Biochemist: What surface does this nanobody cover on its target, a bacterial plasmid maintenance system killer protein? Here are the sequences.

Target: MATESDEASPQGPDQERAPPLYRDKRTARFANGERVREFQAFEEQAKKRLLILSAAVSRQGLMLLPSNRFEALGGDRKGQFSIRINQQWRICFEWPERSPRPFNIEIVDYH

Starting nanobody: QVQLQESGGGLVQPGGSLRLSCAASGTTVKYNNMGWYRQAPGKERELVASIMVSGSTLYAESVEGRFTISRDNVKNTLYLQMNSLKPEDTAMYYCRDPNSGSWGQGTQVTVSS

Folding the sequences together gives this model.
């Protein structure tokens, strides 16, 4: 149990909560083994790429696999990275240097 | 807290077999992606085999057909069956919960005549 400190002062913002592993419910459901209608046409490609991302120990490992076509994103997605599922669909994620793993992972229709 | 304890390593001759175990606590192997990794002296840690919640597996090309990842959800334990072992399989083997980023202590596998 935390002790009372700084008696009258309210506590400021607490430590930032860990970001979610997956950015959206559809990606999370897919990662948990559910069929997701929007991913049906490329389901096996998506499973393989997601497993590659999940198993990676560093961004550098992702960059060294040419089929990932690793990319740092700009514009509205600045701070994110992507690896490709196919010509249209990607997995987008955040992975700062000090993070032990990626987070906010999302399967995205990238026209 | 996630704790992972590898065991089952040892010295084996080429062509031999070993079964590695990773006993997990603080995480549930059935509901998490899990993986085996290895690090040989002077080399970077590399993926050996991974299993997703769905049961889908991925193997490094160098071990495909020889190694099998599996789990026992009752014992909350991850396994790596290693057959047809070669000297290049010599390494420290680690299990990992990629979602938490936790690693085990490792178990040494040495393949030598």
């Amino acid at each position: 149990m935390a002790t009372e400190s700084d008696e009258a002062s309210p506590q400021g913002p607490d430590q930032e909560r860990a970001p979610p592993l997956y950015r959206d419910k559809r990606t999370a459901r897919f990662a948990n083994g559910e069929r997701v209608r929007e991913f049906q046409a490329f389901e096996e490609q998506a499973k393989k790429r997601l497993l590659i991302l999940s198993a990676a120990v560093s961004r550098q490992g992702l960059m060294l696999l040419p089929s990932n076509r690793f990319e740092a994103l700009g514009g509205d997605r600045k701070g994110q990275f992507s690896i490709r599922i196919n010509q249209q669909w990607r997995i987008c994620f955040e992975w700062p240097e000090r993070s032990p793993r990626p987070f906010n992972i999302e399967i995205v229709d990238y026209h | 807290q996630v704790q992972l304890q590898e065991s089952g390593g040892g010295l084996v001759q080429p062509g031999g077999s070993l079964r590695l175990s990773c006993a997990a606590s603080g995480t549930t192997v059935k509901y998490n992606n899990m993986g085996w990794y290895r690090q040989a002296p002077g080399k970077e840690r590399e993926l050996v085999a991974s299993i997703m919640v769905s049961g889908s597996t991925l193997y490094a090309e160098s071990v495909e057909g020889r190694f099998t990842i599996s789990r026992d959800n009752v014992k909350n334990t991850l396994y790596l069956q290693m057959n047809s072992l070669k000297p290049e399989d010599t390494a420290m083997y680690y299990c990992r919960d990629p979602n938490s980023g936790s690693w085990g202590q490792g178990t040494q596998v040495t393949v030598s005549s």

Structural biologist: It covers a helix face rich in leucine, isoleucine and alanine, plus a neighbouring short helix and nearby loops. All structures and outcomes here come from computational prediction, not measurement. Numbering runs sequentially along each chain, without an antibody scheme.

In the starting model, the binder's CDR2 lies against target Leu50, Leu51 and Ile52, its framework covers target Ala55 and Val57, and its CDR3 reaches target Leu21, Pro100 and Arg101. Every swap is in the binder, and each round is built on and compared with the best design so far, the reference.

Biochemist: We begin with Ser50 to Pro and Ser100 to Gly. Ser50 grazes target Leu51 and Ala55, and Ser100 grazes target Arg101. What happens?

Structural biologist: The pair is predicted to be very damaging, and the binder has no reliable placement. Such light contacts hardly explain that. Proline may distort the strand leading into CDR2, or glycine may loosen CDR3.

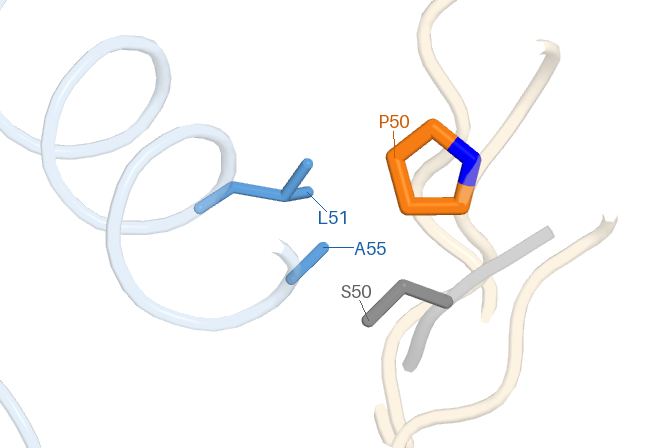
Ser50 to Pro beside target Leu51 and Ala55, with the old side chain gray, the new one orange and target residues blue. Each close-up shows one of several predicted models, with close polar atoms joined by dashes; the discussion ignores those that don't recur across predictions.

Biochemist: What about Leu58 to Ile with Arg96 to Lys? Leu58 rests on target Leu51 and Ile52, while Arg96 hydrogen-bonds to the backbone of target Ala56 and Pro100.

Structural biologist: That variant scores far below the reference, with no dependable pose. Both swaps look conservative, but lysine lacks arginine's broad array of hydrogen-bond donors, and isoleucine branches closer to the backbone than leucine. Either could spoil the fit.

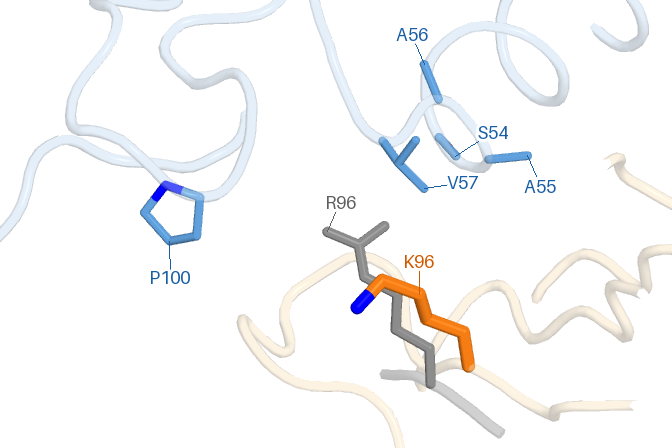
Arg96 to Lys near target Ala56, Val57 and Pro100.

Biochemist: Next come Ser54 to Thr and Arg96 to Val. The binder's Ser54 just brushes target Gly33, and Arg96 has those backbone bonds.

Structural biologist: It is predicted to bind much worse, and its position is uncertain. Valine's side chain cannot donate hydrogen bonds, a plausible cause, though the threonine may contribute.

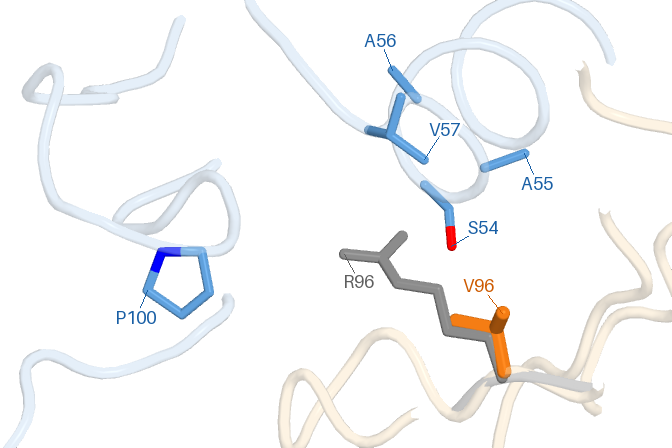
Arg96 to Val, laid onto the earlier design's pose, near target Ala56, Val57 and Pro100.

Biochemist: And Ser56 to Thr with Pro98 to Glu? Ser56 lightly touches target Lys47 and Leu51, and Pro98 skims target Ser54 and Arg101.

Structural biologist: Together they are predicted to be strongly deleterious. No trustworthy complex emerges, and the old contacts offer little explanation. Glutamate might sit poorly so close to the target helix, where its charge could be partly buried.

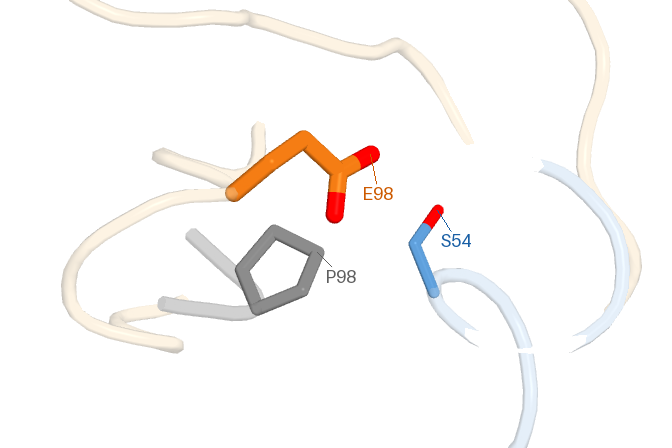
Pro98 to Glu beside target Ser54.

Biochemist: Suppose Ser56 goes to Glu and Thr57 to Trp. Both skim target Leu51, and Ser56 also target Lys47.

Structural biologist: This scores below the reference, a plain drop, though less severe than the earlier ones. Glutamate might be expected to pair with the lysine, but the pose is too uncertain to support that. The added bulk may crowd CDR2.

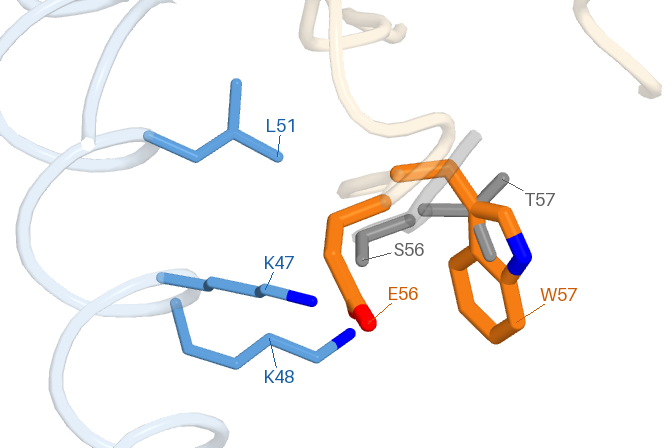
Ser56 to Glu and Thr57 to Trp near target Lys47, Lys48 and Leu51.

Biochemist: Now Asn33 to Ile, in CDR1, with Ser100 to Thr. Asn33 hydrogen-bonds to target Ser54, and Ser100 sits at the fringe of target Arg101.

Structural biologist: The combination is predicted to be neutral, so the reference stands. Ile33 now leans against target Ser54, and Thr100 grazes target Pro100 and Arg101. The original hydrogen bond appears dispensable, perhaps because nonpolar contact compensates.

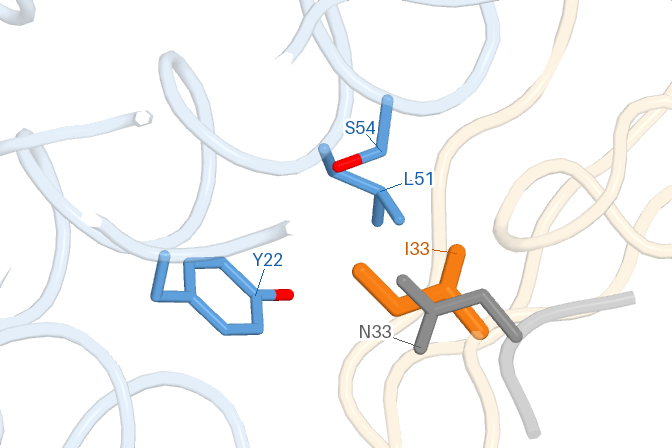
Asn33 to Ile among target Tyr22, Leu51 and Ser54.

Biochemist: How do Leu58 to Val and Pro98 to Lys fare? The leucine covers target Leu51 and Ile52, and the proline is just within reach of target Ser54 and Arg101.

Structural biologist: They are predicted to be highly damaging, leaving the binder's placement unresolved. Valine may be too short for that hydrophobic patch. Lysine, like glutamate before it, also puts a long, charged side chain at binder position 98, which may not suit it.

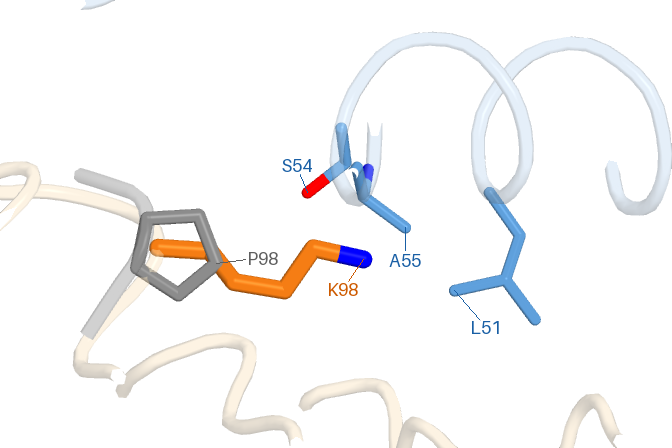
Pro98 to Lys, laid onto the earlier design's pose, near target Leu51, Ser54 and Ala55.

Biochemist: Then Ser50 to Asp and Leu58 to Thr. Both neighbour target Leu51, with Ser50 also grazing target Ala55 and Leu58 meeting target Ile52.

Structural biologist: The design is predicted to bind far worse and finds no convincing pose. Both swaps bring more polar groups to a nonpolar face, which probably offers nothing to replace the water they would shed.

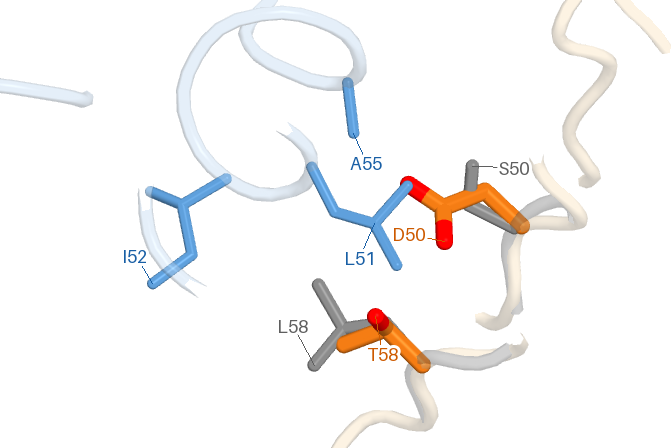
Leu58 to Thr and Ser50 to Asp, laid onto the earlier design's pose, by target Leu51, Ile52 and Ala55.

Biochemist: What of Val53 to Arg with Arg96 to Leu? Val53 sits against target Asn32, and Arg96 bonds to the backbone at target Ala56 and Pro100.

Structural biologist: It scores far below the reference, without a credible docking. Leucine keeps some of arginine's bulk but none of its side-chain donors, and the new Arg53 may be too large for its spot.

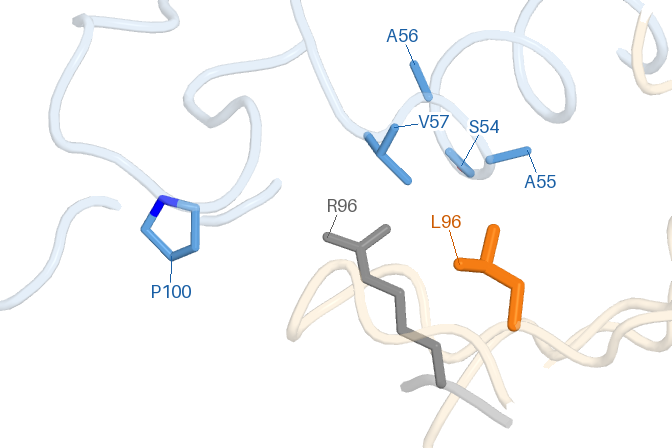
Arg96 to Leu near target Ala56, Val57 and Pro100.

Biochemist: Take Ser54 to Gly and Arg96 to His, changing the light touch on target Gly33 and those same backbone bonds.

Structural biologist: These are predicted to be severely deleterious, and the model cannot settle on a complex. Histidine can donate hydrogen bonds but probably lacks the reach. Glycine could also make CDR2 floppier.

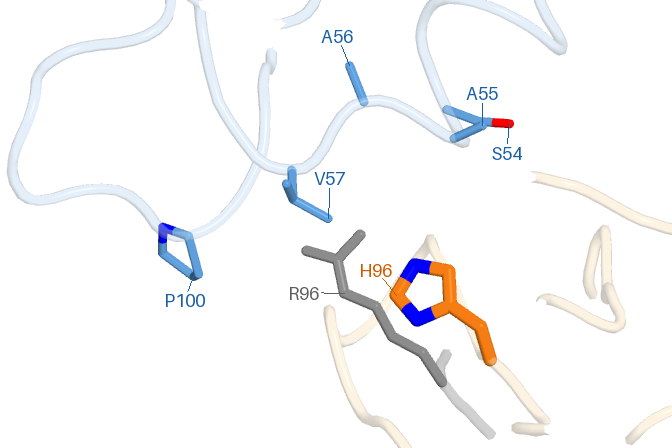
Arg96 to His near target Ala56, Val57 and Pro100.

Biochemist: And Ser54 to His with Leu58 to Phe? The serine is at the edge of target Gly33, the leucine on target Leu51 and Ile52.

Structural biologist: Much worse binding is predicted, with the orientation in doubt. Phenylalanine is hydrophobic too, so shape may matter as well as greasiness, although the histidine ring could be responsible instead.

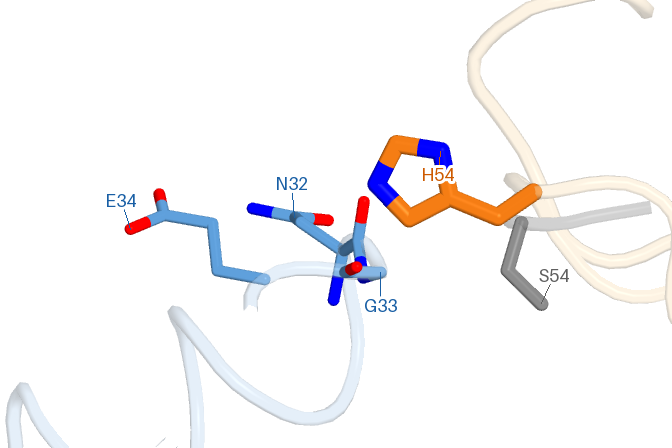
Ser54 to His, laid onto the earlier design's pose, beside target Asn32, Gly33 and Glu34.

Biochemist: The same positions, with the same starting contacts, now take Ser54 to Arg and Leu58 to Ile.

Structural biologist: This pair scores far below the reference, again with no reliable placement. Ile58 now features in a large drop with Arg96 intact, which adds to the suspicion that it fits poorly, but Arg54 is itself a big change.

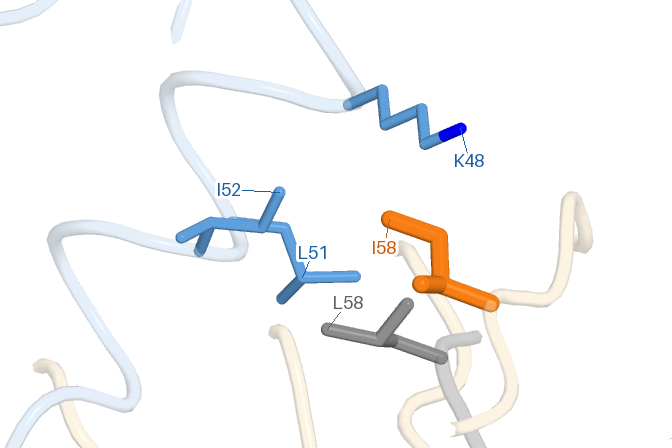
Leu58 to Ile near target Lys48, Leu51 and Ile52.

Biochemist: What if Leu58 to Ile comes with Arg96 to Asn? That alters the contact with target Leu51 and Ile52 and the bonds to target Ala56 and Pro100.

Structural biologist: The result is predicted to be very damaging, and no pose can be trusted. Asparagine is polar but much shorter than arginine, so both contact sites may be disturbed at once.

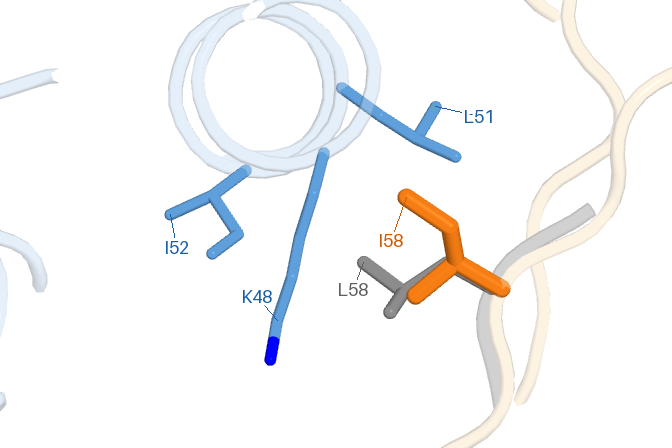
Leu58 to Ile, laid onto the earlier design's pose, near target Lys48, Leu51 and Ile52.

Biochemist: Consider Asn33 to Ile with Pro98 to Asn. Asn33 hydrogen-bonds to target Ser54, while Pro98 only brushes that serine and target Arg101.

Structural biologist: This round is predicted to be strongly beneficial, and both swaps enter the new reference. Ile33 rests against target Ser54, and Asn98 hydrogen-bonds to that residue's backbone. In CDR2, binder Ser54 settles against target Asn32, and binder Ser56 against target Leu51. Binder Tyr37 loses its packing against target Ala55, and binder Arg96 its bond to target Ala56.

Since Ile33 appeared in a neutral round, Asn98 is the likelier driver, though it is never tested alone and the two may cooperate. A compact, uncharged amide may fit where glutamate and lysine apparently do not.

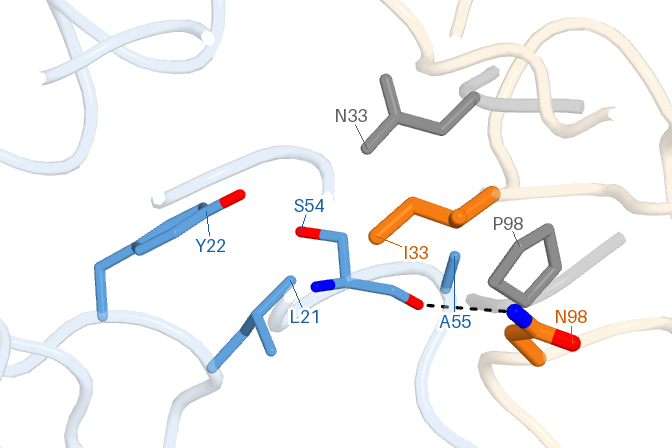
Asn33 to Ile and Pro98 to Asn near target Leu21, Tyr22, Ser54 and Ala55.

Biochemist: From that reference, we have Ser54 to Asn and Gly101 to Asp. Binder Ser54 now lies against target Asn32, and Gly101 grazes target Pro100.

Structural biologist: It is predicted to bind far worse, so neither swap is kept. Asn54 meets target Gly33, and Asp101 presses on target Pro100. The binder's Tyr37, Met52 and Val53 gain contacts with target Ala55, Ala31 and Asn32, respectively. However, binder Ser56 leaves target Leu51, and binder Arg96 loses both its contact with target Val57 and its bond to target Pro100. The aspartate may be diverting that arginine, at a cost the extra packing cannot repay.

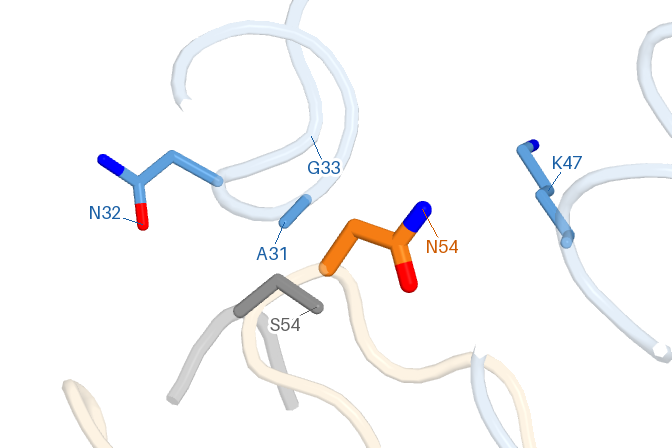
Ser54 to Asn near target Ala31, Asn32, Gly33 and Lys47.

Biochemist: What about Val53 to Pro and Gly101 to Ala? In the reference, Val53 only skims target Asn32, and Gly101 target Pro100.

Structural biologist: The pair is predicted to be advantageous, a plain gain, and both swaps are kept. The pose shifts, with Pro53 nestling against target Ala31 and Asn32, and Ala101 against target Pro100 and Arg101. Binder Met52 trades target Leu50 for Lys47, while binder Asn98 and Asn99 gain packing against target Ser54 and Leu21, respectively. Binder Ser54 and Ser56 lose their close contacts.

Both swaps restrict backbone freedom and offer compact nonpolar surfaces, which may steady the loops against the target. Their contributions cannot be separated.

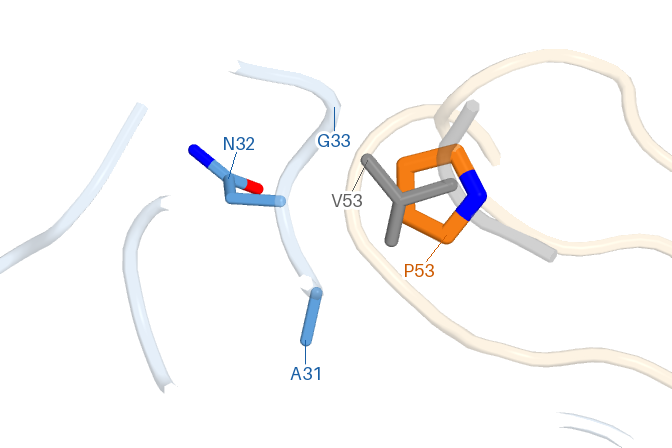
Val53 to Pro, with the old binder laid onto the new pose, beside target Ala31, Asn32 and Gly33.

Biochemist: Which design comes out best overall?

Structural biologist: That one, carrying Asn33 to Ile, Val53 to Pro, Pro98 to Asn and Gly101 to Ala. It is predicted to bind far better than the start, with a confidently modelled interface.

Final nanobody: QVQLQESGGGLVQPGGSLRLSCAASGTTVKYNIMGWYRQAPGKERELVASIMPSGSTLYAESVEGRFTISRDNVKNTLYLQMNSLKPEDTAMYYCRDNNSASWGQGTQVTVSS

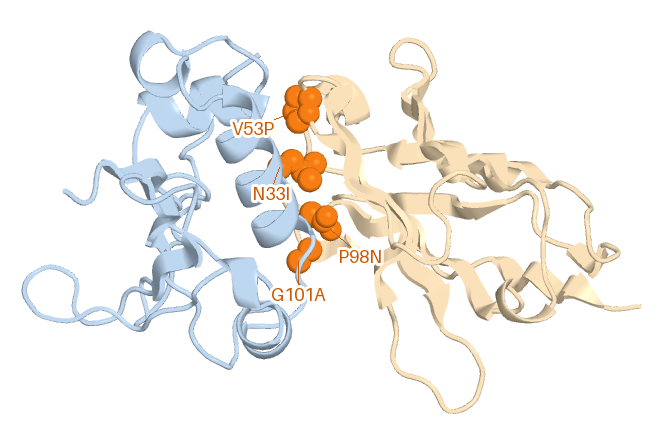
The whole final complex, with the target pale blue, the binder pale orange and side chains that differ from the start as orange spheres.

Biochemist: So what does this target want from a binder?

Structural biologist: The predictions favor nonpolar cover for its helix face and the adjoining loop: binder Met52 and Leu58 around target Leu51, binder Leu47 on target Ala55, and binder Tyr37 and Trp103 on target Val57. They also favor hydrogen bonds to the target's backbone, from binder Tyr37 to Ala55, binder Arg96 to Pro100, and binder Asn98 to Ser54. Binder Asn99 adds a bond from its own backbone to target Arg101. Around these, compact nonpolar side chains suit binder positions 33, 53 and 101.

In the binder, the predictions argue against replacing Leu58 or Arg96, even conservatively, against changing Ser50, Ser54 or Ser56, and against charge at position 98 or an acid at 101. Every swap comes paired with another, so those cautions remain inferences.